The target was Glutathione S-transferase N-terminal domain-containing protein.

Target sequence: MGITLYALEGCPYCEKVHDALQEHGVDYETEWTAALHSERNEVKRVSGSRTVPVIVDEERGVTMSESANILDYVEKTLAAES

Starting antibody Fv, numbered sequentially along each chain: VH: QVQLQESGPGLVKPSETLSLTCTVSGFSVSDHALHWVRQAPGKGLEWLGVILRSGTTTYNTPFTSRLTISVDTSKNQFSLKLSSVTAADTAVYYCARGGHLALAHWGQGTLVTVSS VL: EIVLTQSPDFQSVTPKEKVTITCRASQSVRSYLHWYQQKPDQSPKLLIKHADTLESGIPSRFSGSGSGTDFTLTINSLEAEDAATYYCQQSLNILETFGQGTKLEIK

Nothing here was measured, and all structures and outcomes are computed predictions.

## Trial 1: light-chain Leu92Thr

Light-chain Leu92, in CDR-L3, rested against target Ala68 and was replaced with threonine. The Leu92Thr variant showed much poorer predicted binding, and the starting design remained the parent, the best design so far. The variant could not be placed reliably on the target. A short, polar side chain may have covered this nonpolar spot less well than leucine.

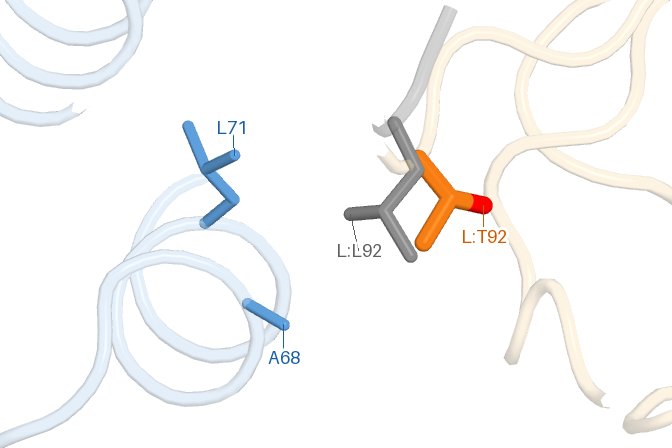
Light-chain Leu92Thr beside target Ala68 and Leu71, with the old side chain gray, the new one orange and target residues blue. Here and below, any dashes link polar atoms that lie close in one sampled model; a bond that most other predictions lack is treated as absent in the text.

## Trial 2: light-chain Arg30Ser

Serine replaced light-chain Arg30 in CDR-L1, which touched target Ala68, hydrogen-bonded to Asn69 and formed a salt bridge with Asp72. The modelled interface after Arg30Ser was plausibly less stable, and the parent was kept. No dependable binding geometry emerged, but serine has neither the reach nor the charge for that salt bridge, which may explain the loss.

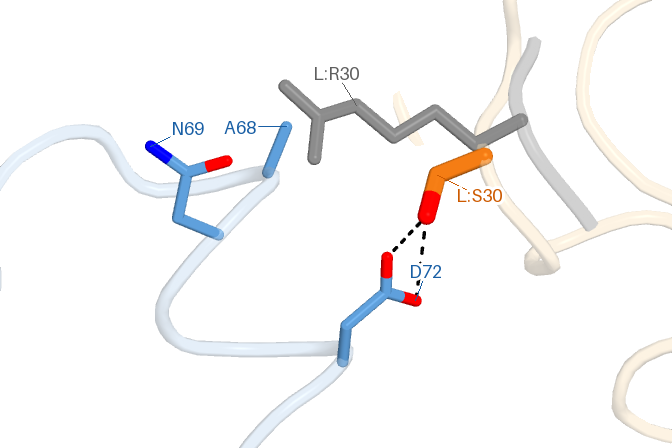
Light-chain Arg30Ser with target Ala68, Asn69 and Asp72.

## Trial 3: light-chain Ser91Lys

Light-chain Ser91 in CDR-L3, whose backbone hydrogen-bonded to target Lys16, became lysine. The predicted outcome was a large loss of binding, and the substitution was dropped. The arrangement of the complex was uncertain. A long, positive side chain could have crowded the loop or repelled target Lys16.

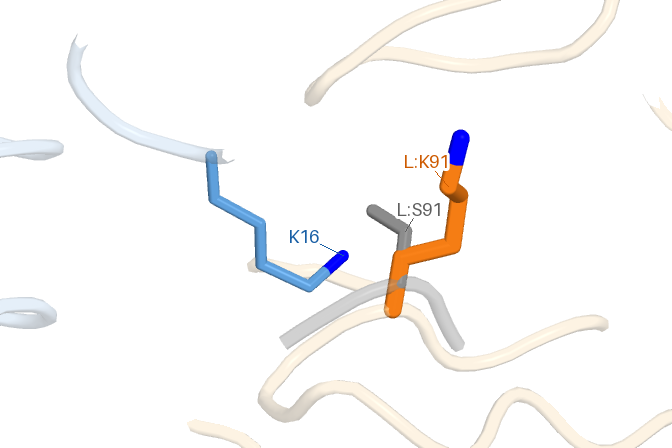
Light-chain Ser91Lys, overlaid on the parent's pose, with target Lys16.

## Trial 4: light-chain Asn93Asp

Light-chain Asn93 in CDR-L3 only grazed target Tyr13 and Lys16, and was changed to aspartate. The Asn93Asp variant showed better predicted binding and became the parent. Aspartate touched the same residues just as lightly, while heavy-chain Leu101 lost contact with target Leu71. The contacts did not explain the gain, though a negative charge near target Lys16 may have helped.

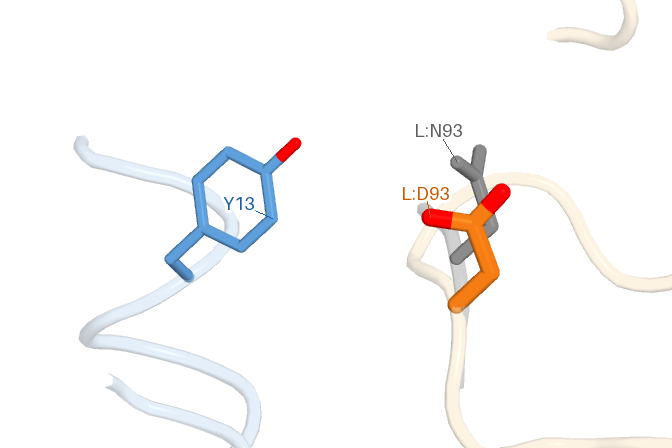
Light-chain Asn93Asp with target Tyr13.

## Trial 5: heavy-chain Gly99Ala

Alanine replaced heavy-chain Gly99 in CDR-H3, which made marginal contact with target Glu23. The modelled interface after Gly99Ala was plausibly much more stable, and the substitution was carried forward.

Alanine itself still hardly reached the target. Elsewhere, heavy-chain Leu101 regained target Leu71, and heavy-chain Arg53 added a backbone hydrogen bond to target Asp19 while losing its packing against Gln22. Alanine restricts the backbone more than glycine, so it may have steadied the loop in this particular parent.

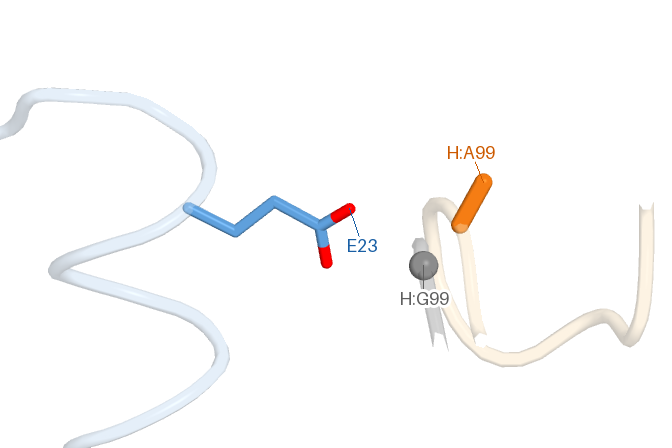
Heavy-chain Gly99Ala with target Glu23.

## Trial 6: light-chain Arg30Ser

Arg30Ser was tried on the updated parent, where light-chain Arg30 lay against target Ala68 and Asn69, hydrogen-bonded to Asn69 and paired with Asp72. The predicted outcome was a large loss of binding, so the parent stood. Serine made only a hydrogen bond to target Asp72, and heavy-chain Arg53 regained contact with target Gln22. A neutral hydrogen bond was apparently a poor exchange for arginine's charge pairing and reach.

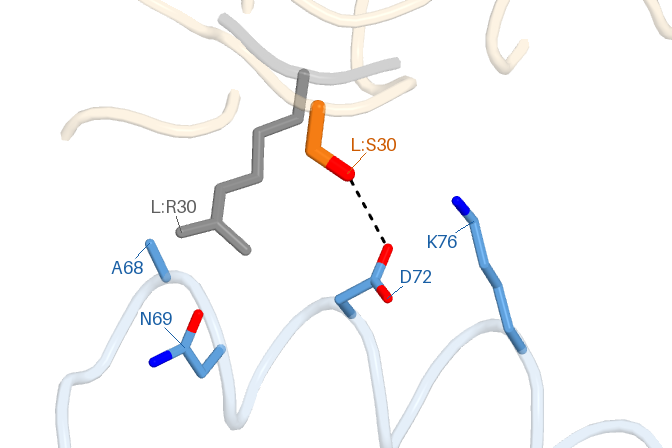
Light-chain Arg30Ser with target Ala68, Asn69, Asp72 and Lys76.

## Trial 7: light-chain Ile94Met

Light-chain Ile94 in CDR-L3, seated against target Pro12 and Tyr13, became methionine. The Ile94Met variant showed much poorer predicted binding and was set aside. Methionine kept both contacts and also reached target Lys16, while heavy-chain Arg53 gained a hydrogen bond to the backbone of target Asp19. These additions did not account for the loss. Possibly the stiffer, branched isoleucine fitted the two rings better than a flexible chain did.

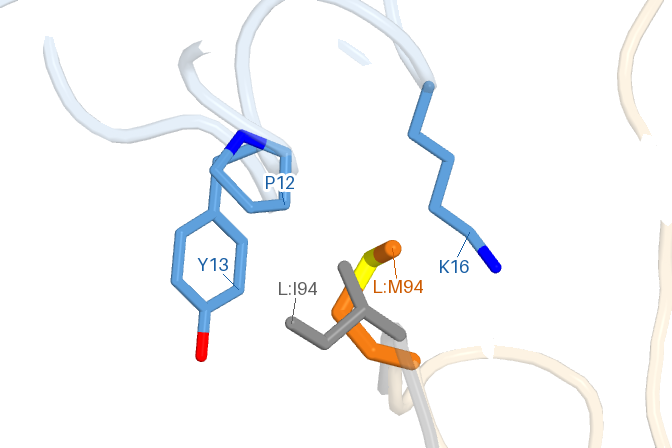
Light-chain Ile94Met with target Pro12, Tyr13 and Lys16.

## Trial 8: heavy-chain Ser54Ile

Isoleucine replaced heavy-chain Ser54 in CDR-H2, a hydrogen-bond partner of target Glu15. The modelled interface after Ser54Ile was plausibly far less stable, and serine was retained.

Isoleucine pressed against target Glu15, which now hydrogen-bonded to heavy-chain Thr56. Light-chain Arg30 lost its packing against target Asn69, and light-chain Asp93 lost a backbone hydrogen bond that it made to target Lys16 in the parent. The likely cost was placing nonpolar bulk against a carboxylate.

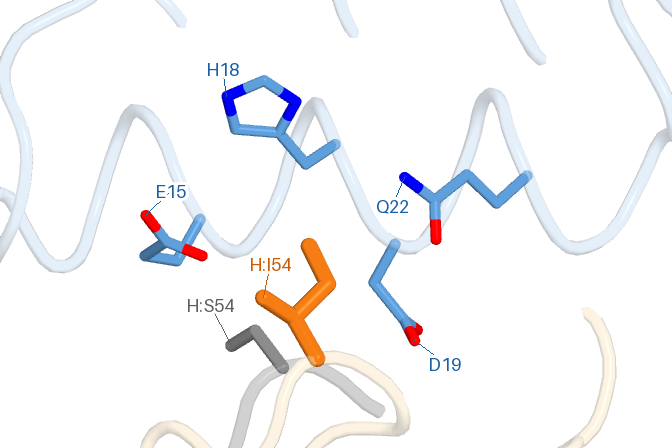
Heavy-chain Ser54Ile with target Glu15, His18, Asp19 and Gln22.

## Trial 9: light-chain Tyr32Glu

Light-chain Tyr32 in CDR-L1 was changed to glutamate. The tyrosine lay across target Leu71, Asp72 and Glu75, hydrogen-bonding to Asp72 and to the backbone of Leu71 and Asp72. The predicted outcome was a large loss of binding, and the parent was kept.

Glutamate sat against target Asp72 and Glu75 without those hydrogen bonds. Among other shifts, heavy-chain Arg53 lost its salt bridge to target Asp19. Repulsion between like charges probably compounded the removal of the ring.

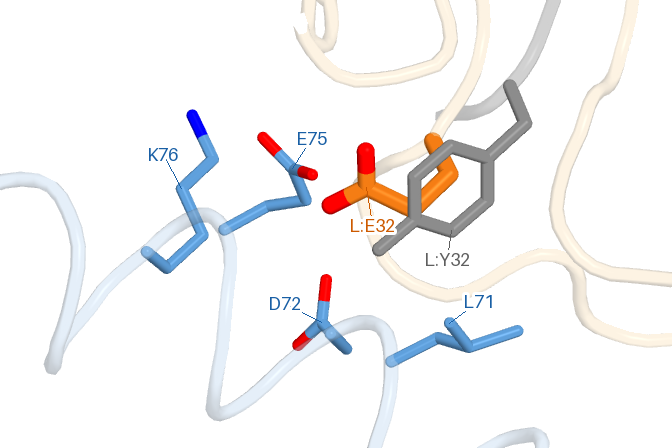
Light-chain Tyr32Glu with target Leu71, Asp72, Glu75 and Lys76.

## Trial 10: heavy-chain Ala99His

Heavy-chain Ala99, which only brushed target Glu23, became histidine. The Ala99His variant showed essentially unchanged predicted binding, and alanine stayed. Histidine made equally little contact, although neighbouring heavy-chain His100 gained a hydrogen bond to target His24. The position seemed to have room for a larger side chain without rewarding it.

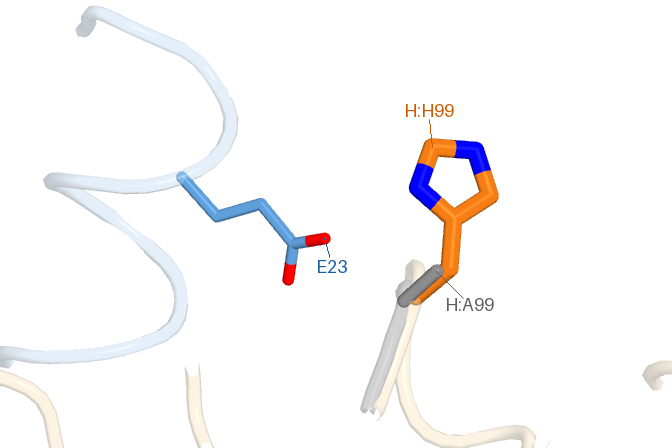
Heavy-chain Ala99His with target Glu23.

## Trial 11: heavy-chain Leu52Trp

Tryptophan replaced heavy-chain Leu52 in CDR-H2, which leaned on target Glu15 and Asp19. The modelled interface after Leu52Trp was plausibly more stable, and this variant became the parent.

Tryptophan spanned target Glu15, Lys16 and Asp19. Heavy-chain Arg53 gained packing and a hydrogen bond with target Gln22, giving up its backbone bond to Asp19 and its packing against Glu23. Heavy-chain Thr56 reached target Gly10, while heavy-chain His100 lost its packing against target His24. The broad indole ring probably helped by covering more of the helix face.

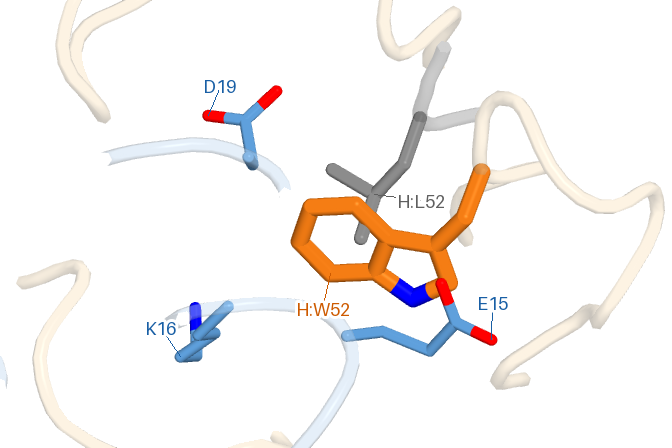
Heavy-chain Leu52Trp with target Glu15, Lys16 and Asp19.

## Trial 12: light-chain Arg30Gly

Light-chain Arg30, still engaging target Ala68, Asn69 and Asp72, was changed to glycine. The predicted outcome was a loss of binding, and arginine was retained. Glycine made no lasting contact, and light-chain Tyr32 and His50 both lost their packing against target Glu75. As with serine, losing the salt bridge and the long side chain was the likely cause.

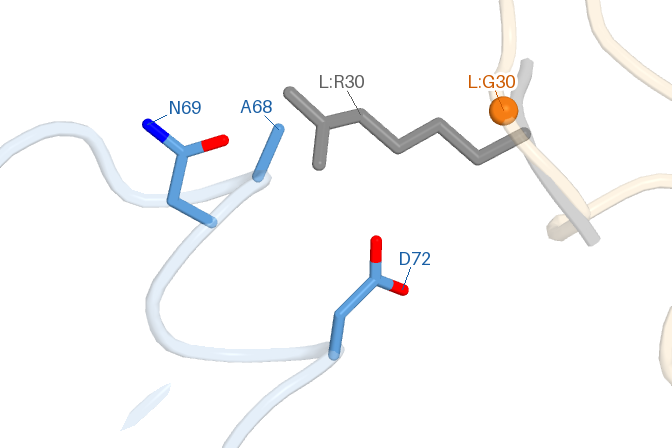
Light-chain Arg30Gly with target Ala68, Asn69 and Asp72.

## Trial 13: heavy-chain His100Arg

Arginine replaced heavy-chain His100 in CDR-H3, which lay against target Glu23 and made a backbone hydrogen bond to it. The His100Arg variant showed about the same predicted binding and was not adopted. Arginine instead touched target His24 and formed a salt bridge with Glu75, while light-chain Tyr32 lost contact with that glutamate. The gains and losses appeared to cancel.

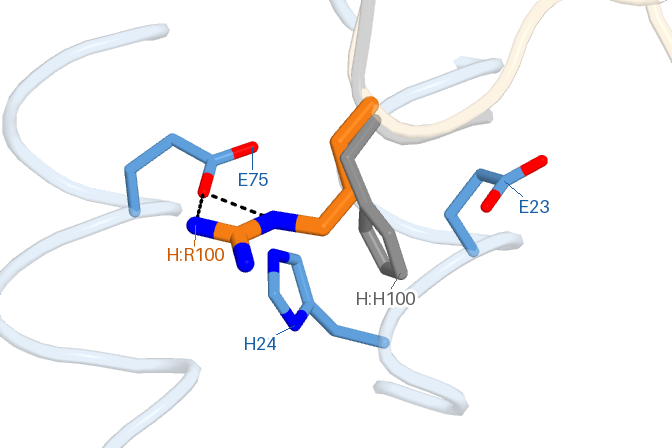
Heavy-chain His100Arg with target Glu23, His24 and Glu75.

## Trial 14: heavy-chain Trp52His

Heavy-chain Trp52, covering target Glu15, Lys16 and Asp19, became histidine. The modelled interface after Trp52His was plausibly less stable, so tryptophan stayed. Histidine hydrogen-bonded to target Asp19 but packed only against Glu15. Together with the leucine comparison, this suggested that broad coverage mattered more here than an added polar bond.

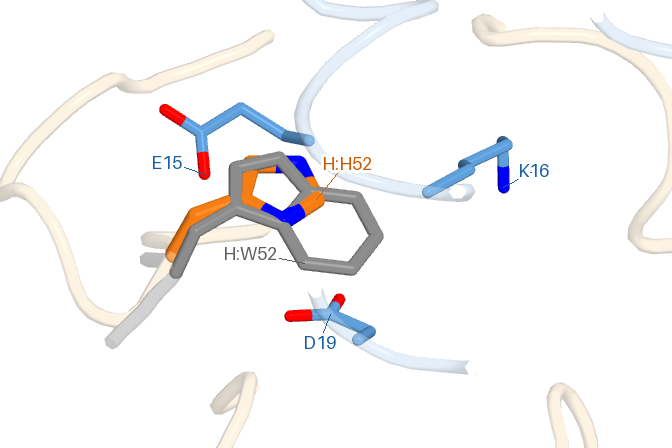
Heavy-chain Trp52His with target Glu15, Lys16 and Asp19.

## Trial 15: heavy-chain Ala99Gly

Heavy-chain Ala99, still at the fringe of target Glu23, was returned to glycine. The predicted outcome was no real change in binding, and the parent kept alanine. Glycine touched the target just as faintly, and no other contacts shifted. The contacts left the contrast with trial 5 unexplained. With heavy-chain Trp52 present, the interface may have depended less on alanine.

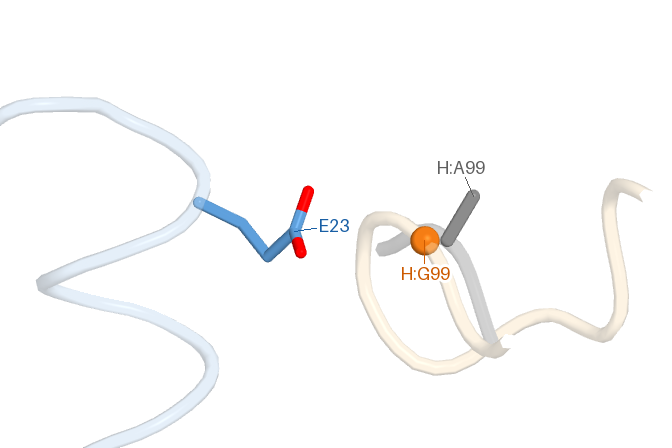
Heavy-chain Ala99Gly with target Glu23.

## Trial 16: light-chain Leu92Phe

Phenylalanine replaced light-chain Leu92, which contacted target Ala68. The Leu92Phe variant showed poorer predicted binding and was dropped. The ring still met target Ala68, but light-chain Glu96 lost its salt bridge to target Lys16, and light-chain His50 lost contact with target Glu75. Since threonine also fared poorly, the site probably suited leucine's size and shape, with a ring disturbing the surrounding fit.

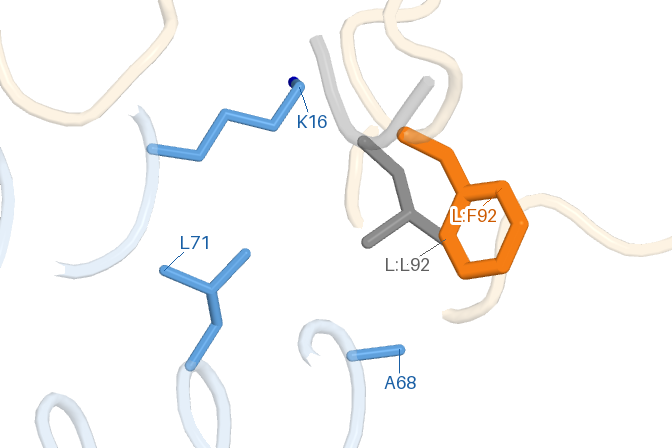
Light-chain Leu92Phe with target Lys16, Ala68 and Leu71.

## Final design

The best design carried light-chain Asn93Asp with heavy-chain Gly99Ala and Leu52Trp. It was predicted to bind far better than the starting design, and its interface was modelled with confidence.

Final sequence: VH: QVQLQESGPGLVKPSETLSLTCTVSGFSVSDHALHWVRQAPGKGLEWLGVIWRSGTTTYNTPFTSRLTISVDTSKNQFSLKLSSVTAADTAVYYCARGAHLALAHWGQGTLVTVSS VL: EIVLTQSPDFQSVTPKEKVTITCRASQSVRSYLHWYQQKPDQSPKLLIKHADTLESGIPSRFSGSGSGTDFTLTINSLEAEDAATYYCQQSLDILETFGQGTKLEIK

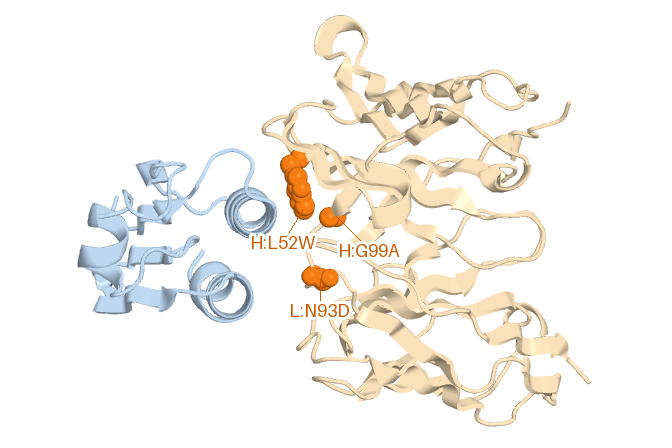
The whole final complex, with the target pale blue, the binder pale orange and side chains that differ from the start as orange spheres.

## What the target wants from a binder

Along the target helix running from Pro12 to His24, the predictions favored broad packing flanked by polar partners. Tryptophan at heavy-chain 52 outperformed leucine and histidine, and a small hydrogen-bonding serine at heavy-chain 54 suited target Glu15. Branched isoleucine at light-chain 94 suited target Pro12 and Tyr13, and aspartate was preferred to asparagine at light-chain 93. Salt bridges joined heavy-chain Arg53 to target Asp19 and Glu23, and light-chain Glu96 to target Lys16, though neither binder position was varied.

Along the target helix bearing Ala68 to Lys76, the predictions favored three light-chain residues: a long, positive Arg30 for target Asp72, an aromatic, hydrogen-bonding Tyr32 over target Leu71 and Asp72, and a medium-sized, nonpolar Leu92 against target Ala68. Heavy-chain 99 and 100 were more tolerant, with alanine at 99 beating glycine only before heavy-chain Trp52 was present.

The predictions disfavored like charges facing the target, as with lysine at light-chain 91 or glutamate at light-chain 32. They also weighed against shortening light-chain Arg30, adding nonpolar bulk at heavy-chain 54, and reshaping the aliphatic side chains at light-chain 92 and 94.